Nanobody design against an ABM domain-containing protein

The target is an ABM domain-containing protein from a Candidatus Saccharibacteria bacterium: MYRYIWKIKLKGGVTEQDLVDHWRESSTVLQEYPGALGTHLHRTRGEENSYFAVAEWESQAARDAMAEDVNAGVSDRSKRWLKFAKNDDFGLVDPRFAGEEIGVVLPKNQK

The starting nanobody binder, numbered sequentially along its chain, is: DVQLQASGGGSVQAGGSLRLSCVASQNVSKFLKTGWYRQVPGSQRERVALILAQEPDYAGSVEGRFTISRDNAKNSIYLQMNNLKPEDSAVYYCRADGDFSYWGQGTQVTVSS

This is the structural model for those sequences.
Amino acid sequence: MYRYIWKIKLKGGVTEQDLVDHWRESSTVLQEYPGALGTHLHRTRGEENSYFAVAEWESQAARDAMAEDVNAGVSDRSKRWLKFAKNDDFGLVDPRFAGEEIGVVLPKNQK
Amino acid sequence: DVQLQASGGGSVQAGGSLRLSCVASQNVSKFLKTGWYRQVPGSQRERVALILAQEPDYAGSVEGRFTISRDNAKNSIYLQMNNLKPEDSAVYYCRADGDFSYWGQGTQVTVSS
């Protein structure tokens, strides 16, 4: 499990719903890449107009393959995603953390 | 870990030109985003011009006046700023996004009327 975490603080005039709609469309494209395991958008506690997302991947290699395709910008999928990524109309995107899970502890008796 | 060094700022009259340079400690040509942001005191940093997945992307306020370019052999990113206006006055920061965002220290641009 590899996780990638980024933050955004919204520009004035951008609503939470505007962010959610945009994020849903752009993230849906990224979920088409092999090894994507979903993404979760959150309100940041204690900070107005602040949000963070946690993207999950089967491995670092899976995310790196997606990033390599997107950065090259030549596949049909990468071009669809880049239409959503070319505009900072929502606010400043700030990547904060990325890492591979090296251990897991689960509740006992969990199904 | 990417270190970025920005330079080329200064004072010019309105209508003048400046060229900003940013030298990276390594090759950033495959990064998703490389380019320039600016900040005035009390505001969030804002996009000026980026190379986003190998394609230029400009803020509307600088369209037709600014040109971003990259010299991969010199690990350098440039911003040619023409027809400068007083509202372009800010600290200009270069940025490179690999897995994380890396920022230069900034260079001041001051445009007087």
């Amino acid at each position: 499990m590899y996780r990638y975490i980024w933050k955004i603080k919204l520009k004035g005039g951008v609503t939470e719903q505007d962010l959610v709609d945009h994020w849903r469309e752009s993230s849906t494209v990224l979920q088409e890449y092999p090894g994507a395991l979903g993404t979760h958008l959150h309100r940041t506690r204690g900070e107005e107009n602040s949000y963070f997302a946690v993207a999950e991947w089967e491995s670092q290699a899976a995310r790196d393959a997606m990033a390599e395709d997107v950065n090259a910008g030549v596949s049909d999928r990468s071009k669809r995603w880049l239409k959503f990524a070319k505009n900072d109309d929502f606010g400043l995107v700030d990547p904060r953390f990325a890492g591979e899970e090296i251990g897991v502890v689960l509740p006992k008796n969990q199904k | 870990d990417v270190q970025l060094q920005a330079s080329g700022g200064g004072s010019v009259q309105a209508g003048g030109s400046l060229r900003l340079s940013c030298v990276a400690s390594q090759n950033v040509s495959k990064f998703l985003k490389t380019g320039w942001y600016r900040q005035v005191p009390g505001s969030q940093r804002e996009r000026v011009a980026l190379i986003l997945a190998q394609e230029p992307d400009y803020a509307g306020s600088v369209e037709g006046r600014f040109t971003i370019s990259r010299d991969n052999a010199k690990n350098s990113i440039y911003l040619q700023m023409n027809n400068l206006k007083p509202e372009d006055s800010a600290v200009y920061y270069c940025r490179a996004d690999g897995d994380f965002s890396y920022w230069g220290q900034g260079t001041q641009v001051t445009v007087s009327s």

All structures and outcomes here are computed by a structural model and remain unverified by measurement.

1. Problem: Binder Leu32 in CDR1 rests on target Asn71 and Trp81. In CDR3, Gly98 grazes target Tyr4 and Phe100 lies along target Pro95 to Ala98. What comes of changing leucine 32 to phenylalanine, glycine 98 to asparagine and phenylalanine 100 to leucine? Solution: The set is predicted to be harmless but no gain, so the starting design remains the incumbent. Phe32 keeps the same partners, Asn98 has no steady contact, and Leu100 holds only target Phe97. Gains and losses may cancel.

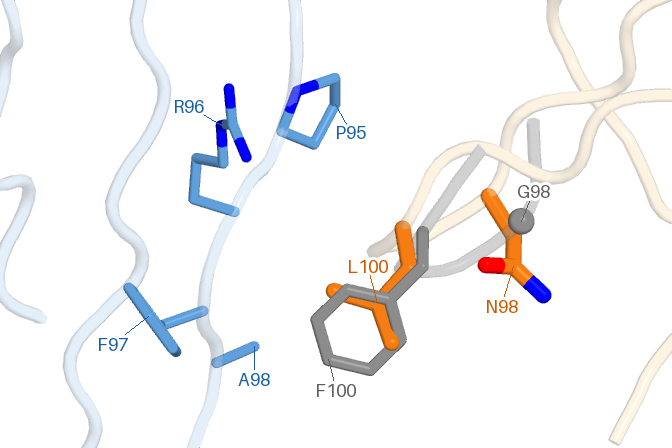
Phenylalanine 100 to leucine and glycine 98 to asparagine near target Pro95 to Ala98, with old side chains gray, new ones orange and target residues blue. These views use one predicted model apiece and draw its polar contacts as dashes; some don't hold up in repeat predictions, and the text doesn't count them.

2. Problem: Binder Leu52 in CDR2 sits against target helix residues Leu82, Ala85 and Lys86. How does changing leucine 52 to alanine fare? Solution: The variant is inferior by the score. It has no reliable pose, plausibly because a methyl group cannot cover this largely nonpolar patch.

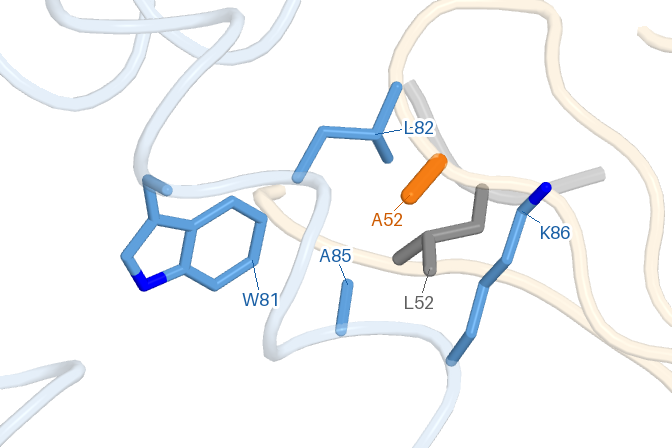
Leucine 52 to alanine, with target Trp81, Leu82, Ala85 and Lys86.

3. Problem: Binder Pro56 in CDR2 has no lasting target contact. What if proline 56 changes to threonine? Solution: This is predicted to be very harmful. The model cannot place the binder confidently. Contacts do not explain why, but proline's rigid ring may hold the loop in shape.

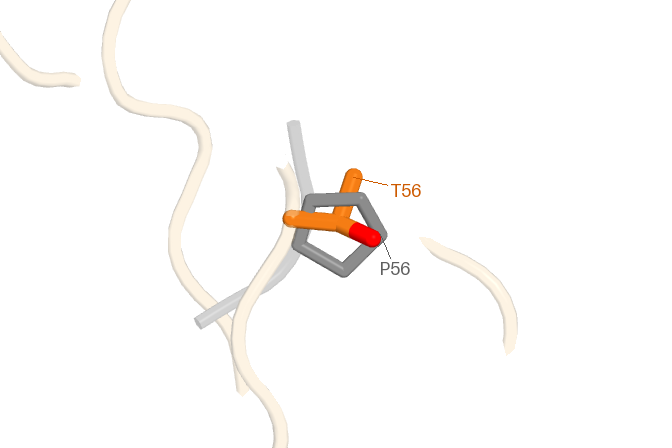
Proline 56 to threonine, with no target residue close enough to draw.

4. Problem: In the binder's CDR1, Phe31 brushes target Asn71, Leu32 rests on target Asn71 and Trp81, and Lys33 forms a salt bridge with target Asp88. What follows from changing phenylalanine 31 to asparagine, leucine 32 to phenylalanine and lysine 33 to phenylalanine? Solution: Superior by the score, this variant becomes the incumbent, carrying all three changes forward. Phe32 spreads over target Met66, Ala67, Val70 and Trp81, Asn31 still brushes target Asn71, and Phe33 has no steady partner. Broader nonpolar packing may outweigh losing the salt bridge and several hydrogen bonds, though this variant cannot apportion credit.

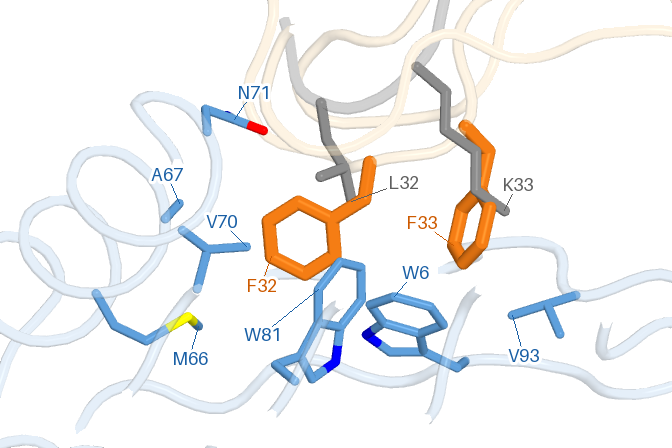
Leucine 32 to phenylalanine and lysine 33 to phenylalanine, with target residues including Met66, Ala67, Val70 and Trp81.

5. Problem: Binder Phe32 covers target Met66, Ala67, Val70 and Trp81. What does changing phenylalanine 32 to tyrosine do? Solution: The change is predicted to be harmful. Tyr32 loses target Met66, and binder Gln54 and Phe100 also lose contacts. The added hydroxyl probably suits this nonpolar patch poorly.

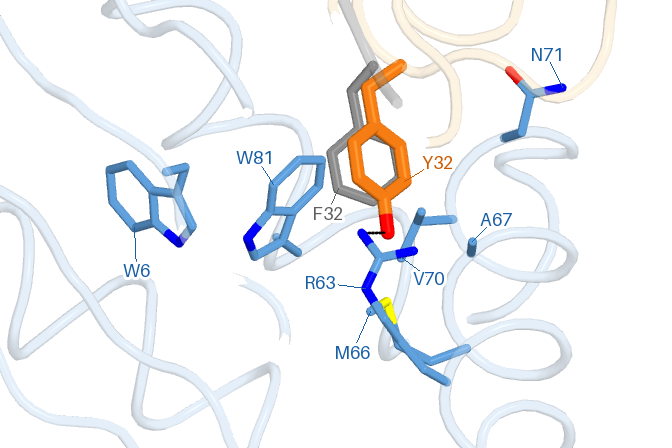
Phenylalanine 32 to tyrosine, with target residues including Met66, Ala67, Val70 and Trp81.

6. Problem: Binder Gln54 in CDR2 hydrogen-bonds to the backbone of target Asn71 and leans on target Ala72. What happens on changing glutamine 54 to arginine? Solution: The result is inferior by the score. Arg54 bonds to the target's Ala72 backbone instead and loses the packing, suggesting that glutamine's shorter reach fits better.

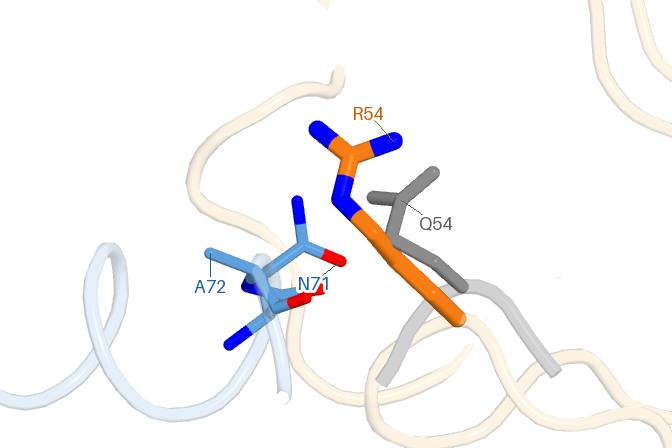
Glutamine 54 to arginine, with target Asn71 and Ala72.

7. Problem: Binder Ser101 in CDR3 lightly touches target Asp94 and Pro95. How does changing serine 101 to glutamine turn out? Solution: By the score it is far inferior. Gln101 only skims target Val93 to Arg96, while binder Arg95 loses its hydrogen bond to the target's Val93 backbone. The larger side chain may crowd this stretch.

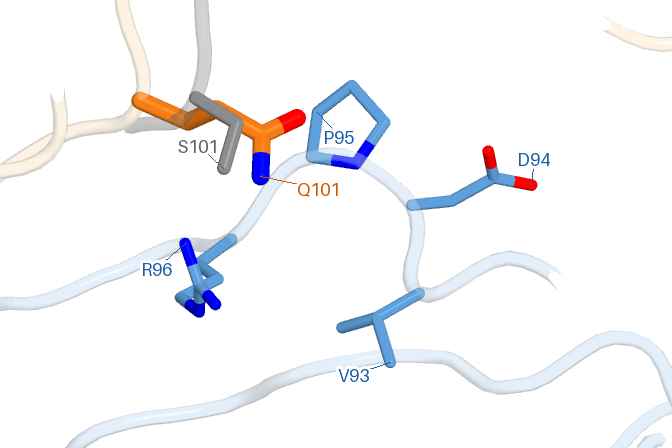
Serine 101 to glutamine, with target Val93 to Arg96.

8. Problem: In the binder's CDR2, Leu52 meets target Trp81, Leu82, Ala85 and Lys86. That lysine also forms a salt bridge with binder Glu55 and touches binder Asp57. What comes of changing leucine 52 to glutamate, glutamate 55 to tyrosine and aspartate 57 to asparagine? Solution: Together they are predicted to be very harmful. The binder shifts, Glu52 keeps only target Trp81, Tyr55 takes over the rest of that patch, and Asn57 leaves target Lys86. Putting charge on a nonpolar surface and removing two acids near the lysine may both contribute.

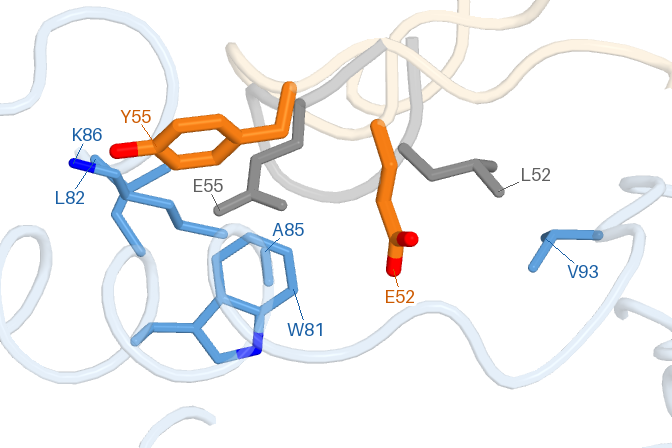
Leucine 52 to glutamate and glutamate 55 to tyrosine near target Trp81, Leu82, Ala85 and Lys86, with the old binder laid onto the new pose.

9. Problem: Binder Asn31 grazes target Asn71, binder Leu52 covers the target's Leu82 patch, and binder Phe100 rests on target Phe97. What if asparagine 31 changes to arginine, leucine 52 to glutamate and phenylalanine 100 to leucine? Solution: The variant is far inferior by the score. No dependable pose emerges. Glu52 is a suspect, since alanine there also unsettles the complex, but it is not tested alone.

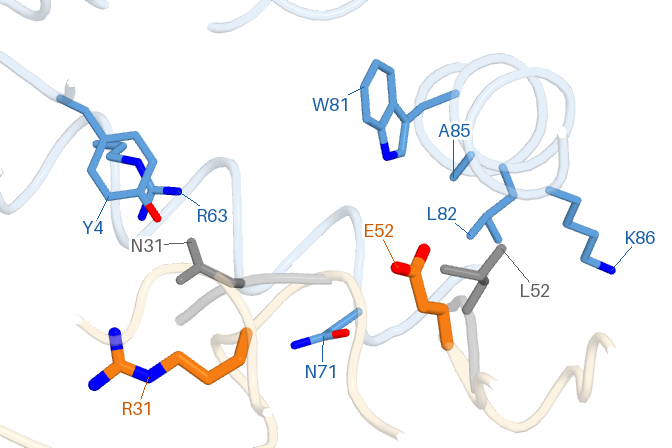
Leucine 52 to glutamate and asparagine 31 to arginine, with target residues including Asn71, Trp81 and Leu82.

10. Problem: Binder Glu55 pairs with target Lys86, binder Asp99 skims target Tyr4 and Pro95, and binder Ser101 skims target Asp94 and Pro95. What follows from changing glutamate 55 to aspartate, aspartate 99 to serine and serine 101 to aspartate? Solution: The combination is predicted to be very harmful. Asp55 keeps the salt bridge, but the pose moves, Ser99 and Asp101 lack steady contacts, and binder Arg95 loses its backbone partner. Repulsion between binder Asp101 and target Asp94 is one possible cause.

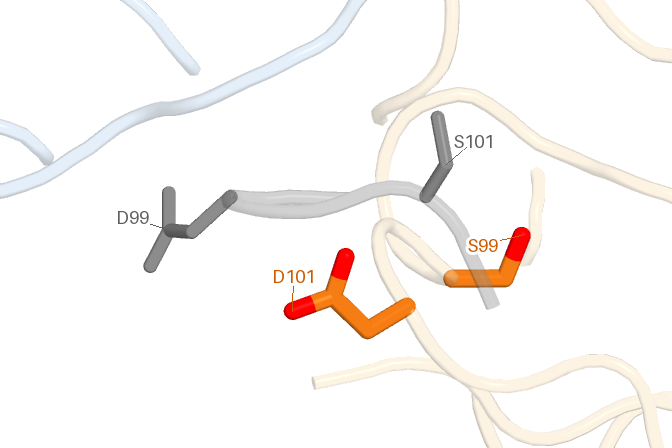
Aspartate 99 to serine and serine 101 to aspartate, with the old binder laid onto the new pose and no target residue close enough to draw.

11. Problem: Binder Phe32 spans target Met66, Ala67, Val70 and Trp81. What does changing phenylalanine 32 to leucine, the starting residue, do? Solution: This variant is far inferior by the score. Leu32 reaches only target Val70 and Trp81, and binder Gln54 loses its hydrogen bond. The single change shows that Phe32 matters in the incumbent, probably because its ring fills more of the patch.

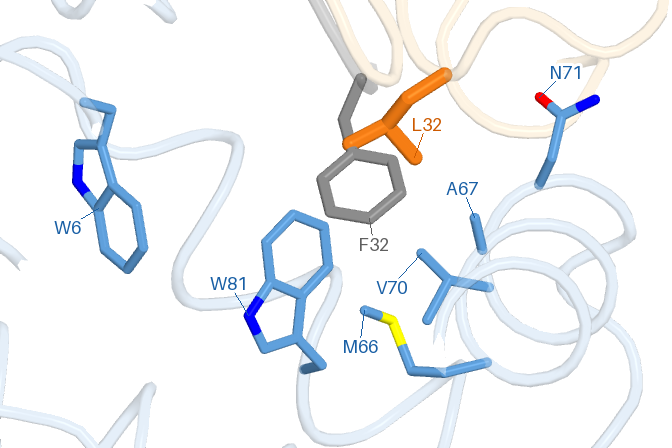
Phenylalanine 32 to leucine, with target residues including Met66, Ala67, Val70 and Trp81.

12. Problem: Binder Phe33 has no steady target partner. How does changing phenylalanine 33 to methionine fare? Solution: It is predicted to be harmful. Met33 finds no partner either, and binder Gln54 loses its bond to target Asn71. The ring may help indirectly by supporting the binder's loops.

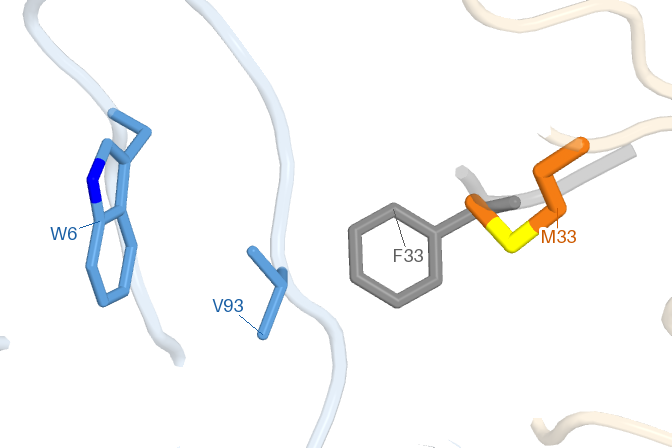
Phenylalanine 33 to methionine, with target Trp6 and Val93.

13. Problem: In the binder's CDR1, Ser29 brushes target Asn71, Phe32 fills the target's Val70 and Trp81 patch, and Phe33 lacks a steady contact. What happens on changing serine 29 to leucine, phenylalanine 32 to asparagine and phenylalanine 33 to tyrosine? Solution: The score marks this variant as far inferior. Asn32 hydrogen-bonds to target Asn71 and the Val70 backbone, Tyr33 meets target Ala85, and Leu29 has no steady partner. The new polar bonds seemingly cannot replace the packing lost at binder positions 32 and 52.

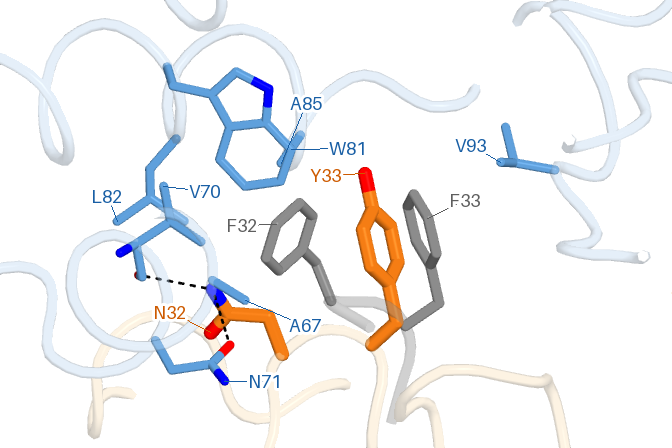
Phenylalanine 32 to asparagine and phenylalanine 33 to tyrosine, with target residues including Val70, Asn71, Trp81 and Ala85.

14. Problem: Binder Phe33 makes no lasting target contact. What if phenylalanine 33 changes to glutamate? Solution: The change is predicted to be harmful. Glu33 also makes none, so the contacts leave the decline unexplained.

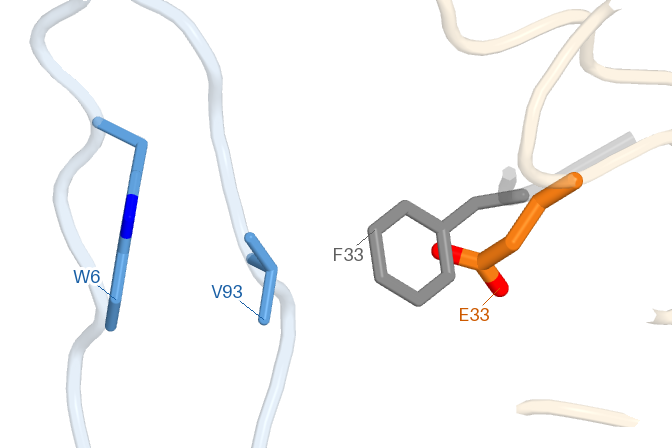
Phenylalanine 33 to glutamate, with target Trp6 and Val93.

15. Problem: Binder Ser29 grazes target Asn71, binder Phe32 covers the target's Val70 and Trp81 patch, and binder Ala53 in CDR2 touches target Leu82. What comes of changing serine 29 to lysine, phenylalanine 32 to tyrosine and alanine 53 to glutamate? Solution: The trio is far inferior by the score. Its placement is uncertain. Tyr32 is unfavorable alone, and a charge beside target Leu82 may add to the cost.

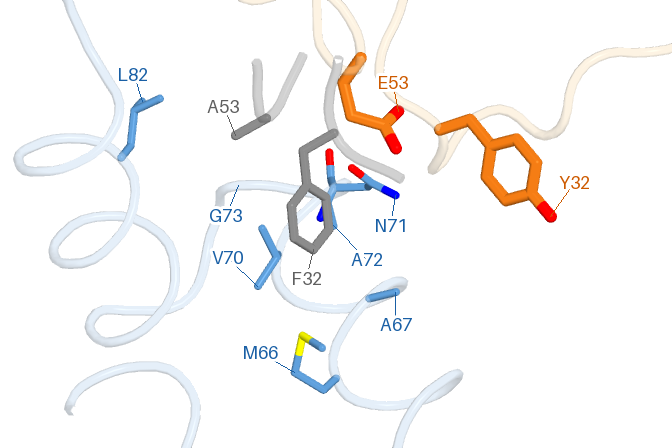
Phenylalanine 32 to tyrosine and alanine 53 to glutamate near target Val70, Asn71 and Leu82, with the variant laid onto the earlier design's pose.

16. Problem: Binder Phe32 lies on the target's Val70 and Trp81 patch, binder Phe33 has no steady partner, and binder Arg95 in CDR3 bonds to the target's Val93 backbone. What follows from changing phenylalanine 32 to leucine, phenylalanine 33 to serine and arginine 95 to lysine? Solution: The variant is predicted to be harmful. Leu32 retains only target Trp81, Ser33 has no steady contact, and Lys95 preserves the bond. New backbone hydrogen bonds from binder Lys30 and Asp99 may explain why the drop is smaller than with Leu32 alone.

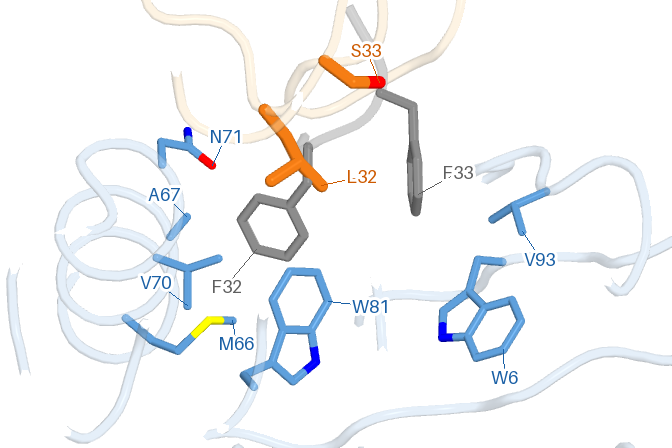
Phenylalanine 32 to leucine and phenylalanine 33 to serine, with target residues including Met66, Val70 and Trp81.

17. Problem: Binder Ser101 sits lightly against target Asp94 and Pro95. What does changing serine 101 to threonine do? Solution: It is inferior by the score. Thr101 gains a hydrogen bond to target Asp94, but binder Phe100 comes off target Phe97. Even one extra methyl group may disturb the loop's fit.

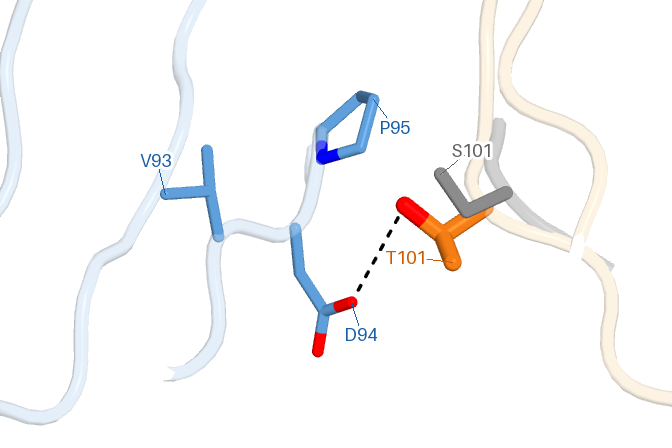
Serine 101 to threonine, with target Val93, Asp94 and Pro95.

18. Problem: Binder Asp97 in CDR3 has no steady target contact. How does changing aspartate 97 to methionine turn out? Solution: The change is predicted to be helpful, and the variant becomes the incumbent. Met97 settles on target Pro95 and the pose shifts. Binder Phe33, Gln44 and Arg47 gain contacts with target Ala85, Lys11 and Asp88 respectively, while binder Leu52 and Ala53 lose some packing. A flexible nonpolar chain probably suits the proline ring better than a charge does.

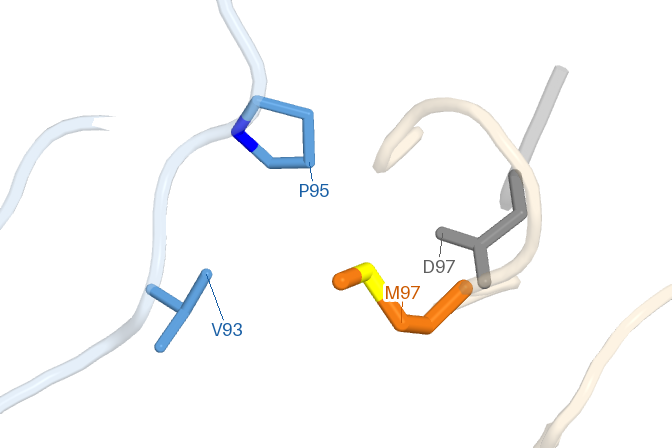
Aspartate 97 to methionine, with target Val93 and Pro95.

The best design overall carries Asn31, Phe32, Phe33 and Met97. It is far superior to the start by the score, and its modelled interface is confident: DVQLQASGGGSVQAGGSLRLSCVASQNVSKNFFTGWYRQVPGSQRERVALILAQEPDYAGSVEGRFTISRDNAKNSIYLQMNNLKPEDSAVYYCRAMGDFSYWGQGTQVTVSS

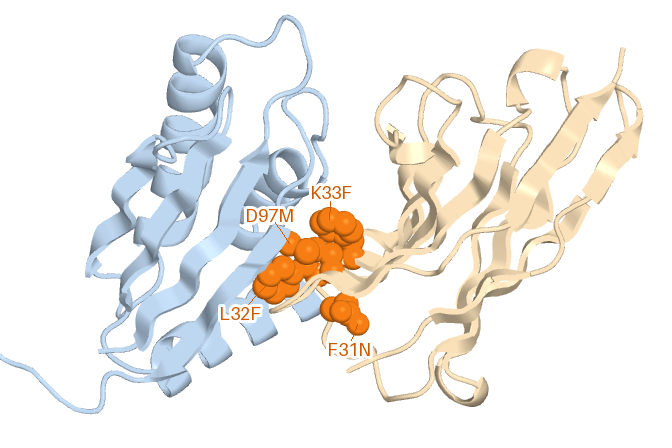
The final complex, with the target pale blue, the binder pale orange and side chains that differ from the start as orange spheres.

Against this target, the predictions favor nonpolar side chains on three patches: binder Phe32 on target Ala67, Val70 and Trp81, binder Leu52 on target Leu82 and Lys86, and binder Met97 and Phe100 around target Pro95 and Phe97. Around these, they favor binder Gln54 bonding to the target's Asn71 backbone and binder Arg95 to its Val93 backbone, and the better designs keep an acidic CDR2 residue near target Lys86. Binder Phe33, Pro56 and the small Ser101 are also preferred, despite few direct contacts. The predictions disfavor smaller or more polar residues at binder positions 32 and 52, added bulk at 101, and trading nonpolar packing for extra hydrogen bonds.